Scientist: The target is a DUF2383 domain-containing protein from Paracoccaceae, or possibly one domain of it: MEPNPLHPTLDADPSPTEALSELHTRLLDTVAGFDKALEKAEPDFARIVRAFLDLHRDHANATGDMLARAGHDPGRDGSVFGTVNRGLVEVRSWFDRIDIEQMDALVQAEKHLLEAFDIAIASIADDQRKAALGAMRDAQIALMDQHCPPS

The starting design is a 71-residue minibinder: PYYFNYFLIMILLENGAPGIDFSNLSEEVRRALVDSIAYYFGMPPEEVERILREGEDDPERVRRAFEPYLR

A model of the two together, with the target as the first chain:
């Protein structure tokens, strides 16, 4: 089995719980990162960043609920998101200008997240959970279509 | 483990990490940055760290080093 290039810490065939937990953790990282990006975004781009942030928050909550219903802790250990992500204060000067020029980076980050959805959907046999994750994935694609037109 | 978000990492690397004071980052933040990049691009962490240290004052060198991964 080939390694998963997007998630090198996972075995080639992640269990449903491993794949769902990885997706949830990536959603939490995305929420933290987009929240910081929103602070630095010029107003026109900020509206786009906020739309994605709101969606990712909803999806982070939904995937966390899926883990909790399966009897797994949805990543509330220690300081939530870890002190590492909160260390974004140290690096905030790196992001002085976040504007529409960074749309390509946003699109690549969204595609990276869609791959985590794909892995989780492929790993889960339960039709109800698979459909719920599929709906989240479709909502993300729709938001990308709305805001990320061809240039 | 939690990582820096991919969106922020892409922005940073596309610009060659300008304004990174890599040597003065706290050890925790430096490790998280290196580990995040290594995770997303499937690179050895020691190679990521080398690139960032050697290119601390040279954003173009950093951008070129990561360009194959950013496409």
């Amino acid at each position: 089995m080939e390694p998963n290039p997007l998630h090198p810490t996972l075995d080639a065939d992640p269990s449903p719980t491993e794949a769902l937990s990885e997706l949830h953790t990536r959603l939490l990282d995305t929420v933290a990162g987009f929240d910081k990006a929103l602070e630095k975004a010029e107003p026109d781009f900020a509206r786009i960043v906020r739309a994605f942030l709101d969606l990712h928050r909803d999806h982070a909550n939904a995937t966390g609920d899926m883990l909790a219903r399966a009897g797994h802790d949805p990543g509330r250990d220690g300081s939530v998101f870890g002190t590492v992500n909160r260390g974004l204060v140290e690096v905030r000067s790196w992001f002085d200008r976040i504007d529409i020029e960074q749309m390509d980076a946003l699109v690549q980050a969204e595609k990276h997240l869609l791959e985590a959805f794909d892995i989780a959907i492929a790993s889960i046999a339960d039709d109800q959970r698979k459909a719920a994750l599929g709906a989240m994935r479709d909502a993300q694609i729709a938001l990308m279509d709305q805001h990320c037109p061809p240039s | 483990p939690y990582y820096f978000n991919y969106f922020l990492i892409m922005i940073l690397l596309e610009n060659g990490a300008p304004g990174i004071d890599f040597s003065n980052l706290s050890e925790e933040v430096r490790r998280a940055l290196v580990d995040s990049i290594a995770y997303y691009f499937g690179m050895p962490p020691e190679e990521v760290e080398r690139i960032l240290r050697e290119g601390e004052d040279d954003p173009e060198r950093v951008r070129r080093a990561f360009e194959p991964y950013l496409r």

Where does it sit?

Colleague: The structures and changes in binding discussed here are all predictions, with no measurement behind them. The binder's opening loop lies along target residues T25 to F34. Its first helix sets F7, L8 and I11 against a largely hydrophobic surface including the target's F34, A37, F95 and L106. Several aliphatic binder residues surround target W94, and the second helix reaches target E90 and H7.

Scientist: What about F7H+L25V+Y39M in the binder? F7 nestles among target F34, A37, F45, A105 and L106, L25 touches W94, and Y39 hydrogen-bonds to target H7, E22 and the L6 backbone.

Colleague: It is a large predicted loss, leaving no reliable pose. Polar histidine in a hydrophobic pocket is a plausible cause, though the changes aren't separated.

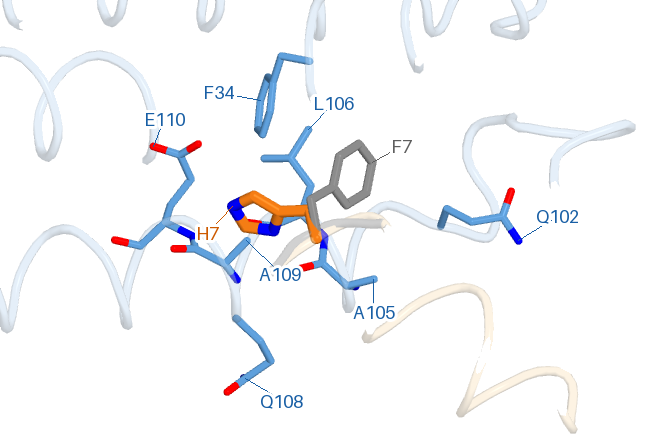
F7H overlaid on the parent's pose near target F34 and L106, with the old side chain gray, the new orange and target residues blue. Throughout, dashed lines are the polar contacts of just the one model drawn; the description keeps to bonds found in a majority of the models.

Scientist: And Y2I+M10V+Y39H? Besides Y39, that replaces Y2, against target T25, L28 and D29, and M10, against A105 and Q108.

Colleague: The score is essentially level, so the start remains the parent. I2 only grazes the target, V10 keeps A105, and H39 has no lasting contact. Y39's hydrogen bonds seem dispensable, unless the other changes compensate.

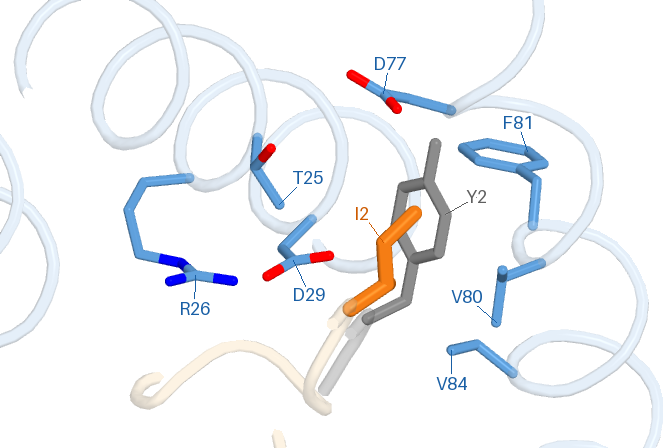
Y2I near target T25, D29 and V84.

Scientist: Binder Y40 just brushes target H112. What does Y40M do?

Colleague: The modelled interaction gets weaker. M40 finds no steady partner, the binder shifts, and its opening loop loses contacts with target T25, L28 and R26. The ring may help position the whole binder.

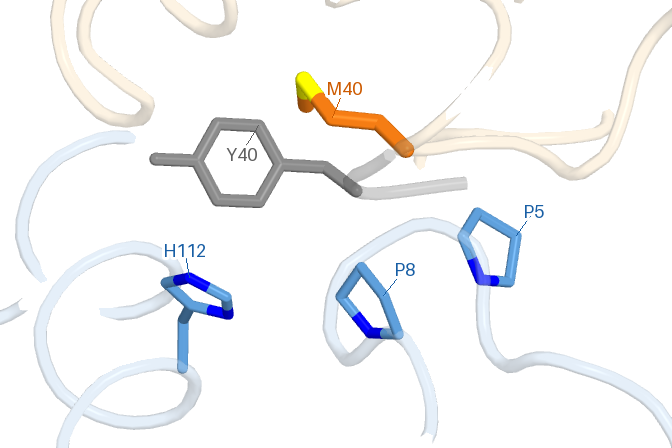
Y40M near target P8 and H112.

Scientist: How about I20E, in a binder loop resting on target W94?

Colleague: Predicted binding hardly changes, and the parent stays. E20 lets go, but binder A17 and P18 now touch W94 and D21 hydrogen-bonds to it, which probably compensates.

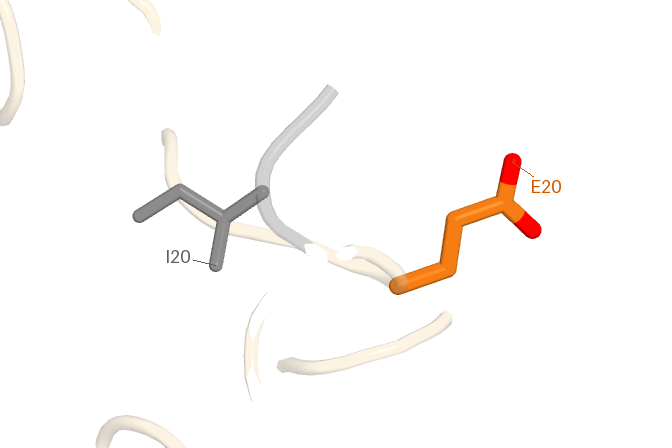
I20E, with the parent overlaid on the new pose.

Scientist: L12, in the binder's first helix, also touches W94. What about L12D?

Colleague: That is computed to be strongly unfavorable, and the binder can't be placed with confidence. Burying a charge beside tryptophan is probably costly, and aspartate also suits helices poorly.

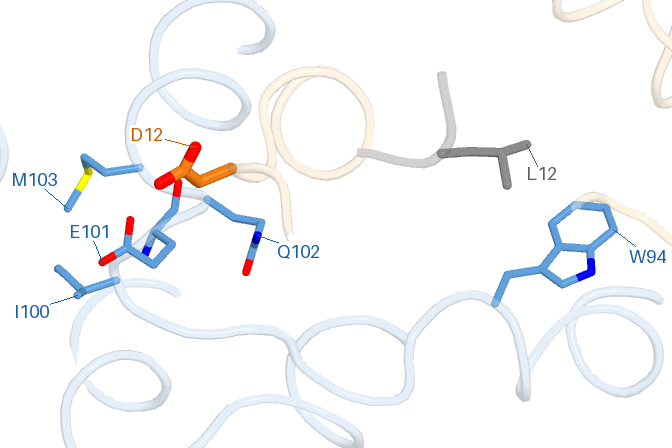
L12D overlaid on the parent's pose near target W94 and Q102.

Scientist: Take F7R+L8V+A32Y. F7 occupies its pocket, L8 meets target G33, A37, L88 and F95, and binder A32 has no regular contact.

Colleague: It is far inferior by the score, with no dependable pose. Charge in the pocket and a shorter side chain at position 8 could both spoil the hydrophobic fit.

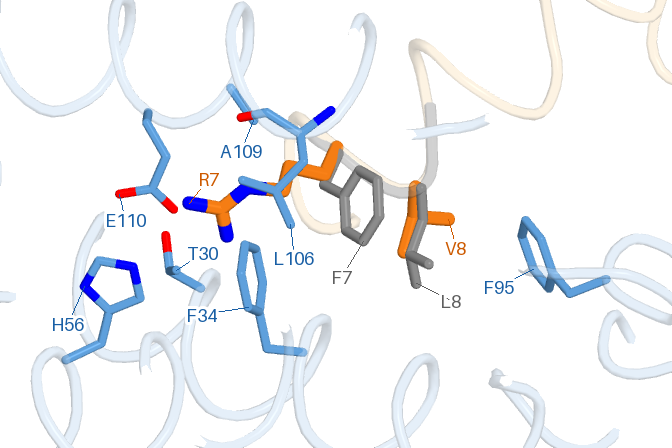
F7R and L8V overlaid on the parent's pose near target F34, F95 and L106.

Scientist: What of N5L+I11A+I20D? N5 hydrogen-bonds to target T30 and touches G33 and F34, I11 meets F95, I98 and Q102, and I20 meets W94.

Colleague: The modelled interaction gets much weaker, and no clear pose emerges. Alanine may leave a cavity, and leucine can't make N5's side-chain hydrogen bond, but neither is tested alone.

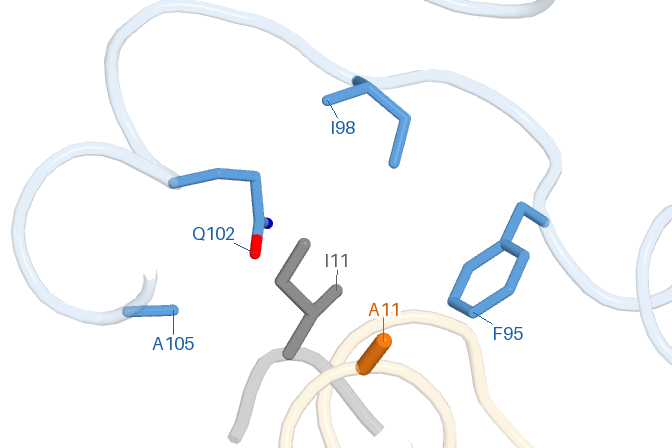
I11A near target F95, I98 and Q102.

Scientist: Binder F4 leans on target L88. How does F4T fare?

Colleague: It gives a predicted loss. T4 touches target V84 instead, while binder P1 and Y2 lose contacts with T25, L28 and R26. The bulky ring may brace the opening loop.

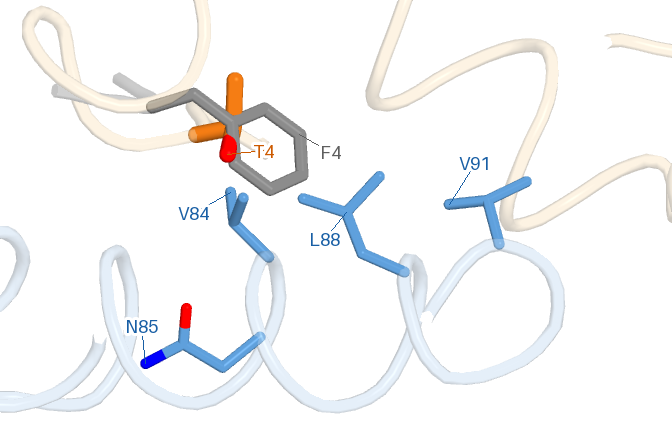
F4T near target V84 and L88.

Scientist: And N5Y+F7I+I20L, at the positions facing target T30, the F34 pocket and W94?

Colleague: This round is computed to be very unfavorable. There is no trustworthy pose to explain why, but tyrosine may crowd position 5, or isoleucine may fill the pocket poorly.

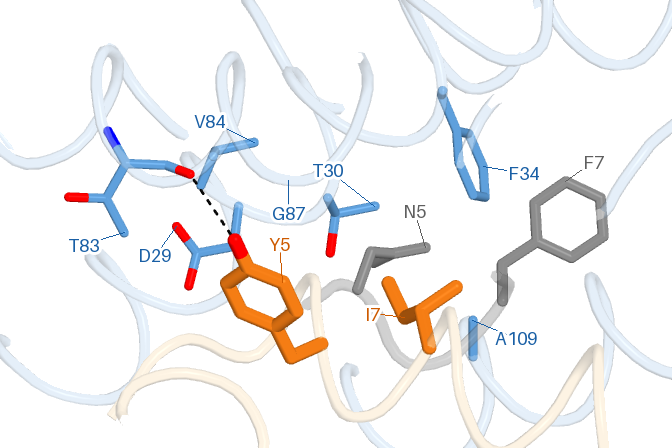
F7I and N5Y near target T30, F34 and A109.

Scientist: Next is N5S+E14K+N15R. N5 bonds to target T30, E14 grazes A105, and N15 has no steady partner.

Colleague: That brings a large predicted gain and becomes the parent. S5 touches the target only lightly, K14 brushes D104 and A105, and R15 hydrogen-bonds to the backbone of target W94 and R97. Binder R71 also gains a backbone hydrogen bond with Q108. Arginine's reach and added positive charge near acidic target residues may both help, though the credit belongs to the set.

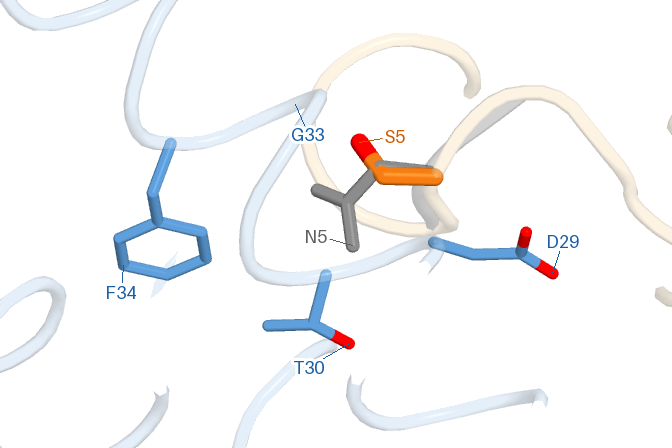
N5S near target D29, T30 and G33.

Scientist: What about M10R, where methionine lies on target A105 and Q108?

Colleague: The modelled interaction gets stronger, and the change is kept. R10 holds both contacts, binder K14 bonds to the target's E101 backbone, and Y39 adds packing with T9 and H112, though R71's bond goes. Arginine's long stem probably stands in for methionine while bringing charge near target D104.

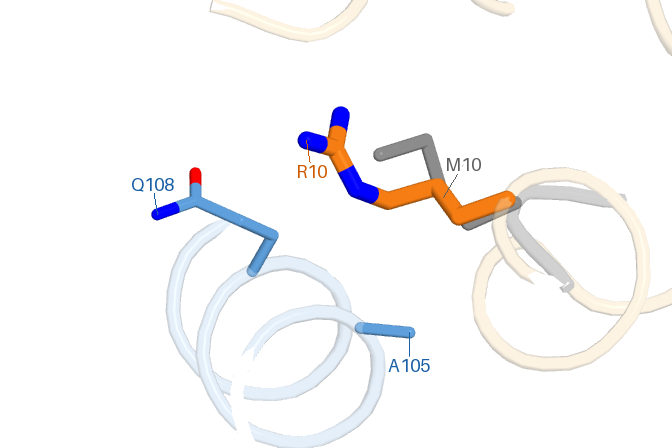
M10R beside target A105 and Q108.

Scientist: In this parent, Y40 rests against target H112. What does Y40I do?

Colleague: It is markedly inferior by the score. I40 loses H112, and the opening loop again gives up contacts, despite a new salt bridge from binder E28 to target R86. As with methionine, hydrophobicity alone apparently can't replace tyrosine.

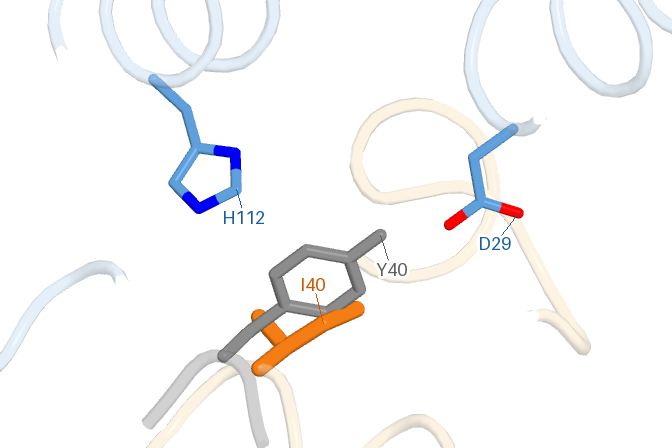
Y40I near target D29 and H112.

Scientist: Consider F4L+L25K+L33N. F4 now meets target V84, G87 and L88, L25 skims E90 and V91, and L33 touches W94.

Colleague: The predicted loss is large. L4 touches target L88 and V91 and N33 still meets W94, but K25 disengages and the binder shifts. The opening loop loses the contacts it lost with F4T, suggesting that the missing ring contributes.

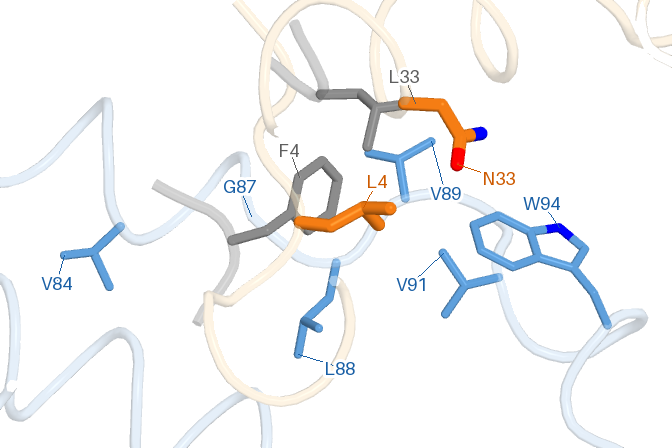
F4L and L33N near target L88, V91 and W94.

Scientist: And Y2F+Y6L+R71Q? Y2 touches target T25, L28, V80 and F81 and bonds to the G75 backbone. Y6 meets Q108, A109 and H112, while R71 has no stable contact.

Colleague: The set is computed to be favorable and makes the new parent. F2 lies on target T25, L28 and V84, binder L6 keeps A109 and H112, and Q71 stays free. R15 gains a salt bridge with target D96 as K14 loses its E101 bond. Nonpolar packing seems sufficient at positions 2 and 6, though which change helps is unresolved.

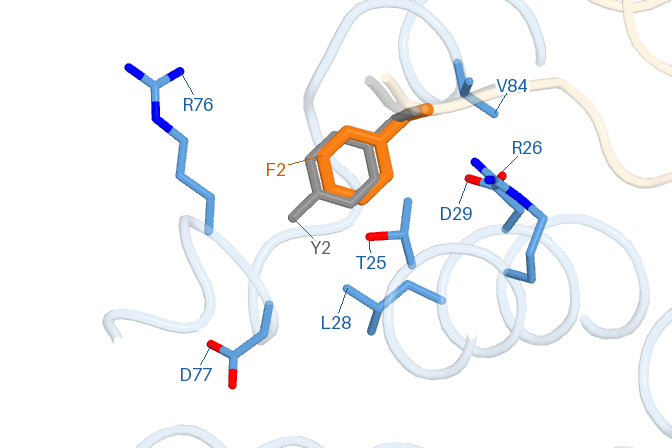
Y2F near target T25, L28 and V84.

Scientist: What about F2K+L12T+G19L? F2 has those contacts, L12 lies against target W94 and F95, and G19 grazes W94.

Colleague: The modelled interaction becomes far weaker, with no credible pose. Making two hydrophobic contacts more polar is a likely cause, and replacing glycine may strain its loop.

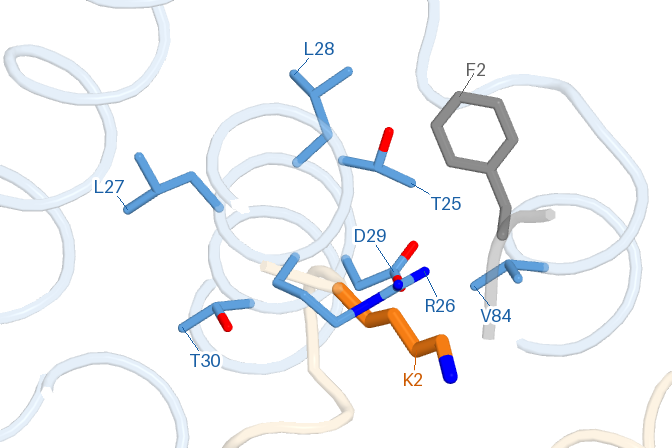
F2K overlaid on the parent's pose near target T25, L28 and V84.

Scientist: And F7R alone, in the pocket lined by target F34, F45 and L106?

Colleague: A large predicted loss follows, and the binder has no reliable placement. This isolates position 7, where the nonpolar pocket probably can't accommodate a charge.

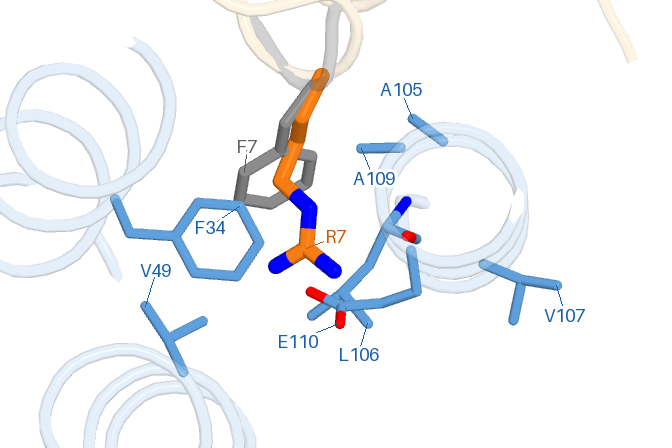
F7R overlaid on the parent's pose near target F34, V49 and L106.

Scientist: Which design comes out best overall?

Colleague: The one carrying Y2F+N5S+Y6L+M10R+E14K+N15R+R71Q: PFYFSLFLIRILLKRGAPGIDFSNLSEEVRRALVDSIAYYFGMPPEEVERILREGEDDPERVRRAFEPYLQ

It is far superior to the start by the score. Its confidently predicted interface includes salt bridges from binder R10, R15 and E28 to target D104, D96 and R86, respectively.

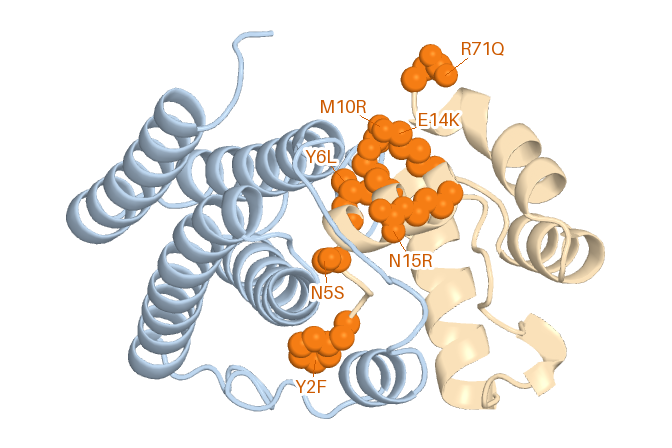
The final complex, with the target pale blue, the binder pale orange and side chains that differ from the start as orange spheres.

Scientist: So what does this target want from a binder?

Colleague: The predictions favor a hydrophobic center, with binder F7 in the target's F34 pocket and L12 against W94 and F95. L8 and I11 pack alongside, though neither is changed alone. They also favor aromatic rings at binder positions 4 and 40, which seem to steady the pose, and accept nonpolar side chains at 2 and 6.

At the rim, they favor long, positive side chains near target D96 and D104: arginine at 10 on its own evidence, and K14 and R15 together with a small serine at 5. Binder positions 20 and 39 look more forgiving. What to avoid is charge at 7 or 12, and giving up the rings at 4 and 40.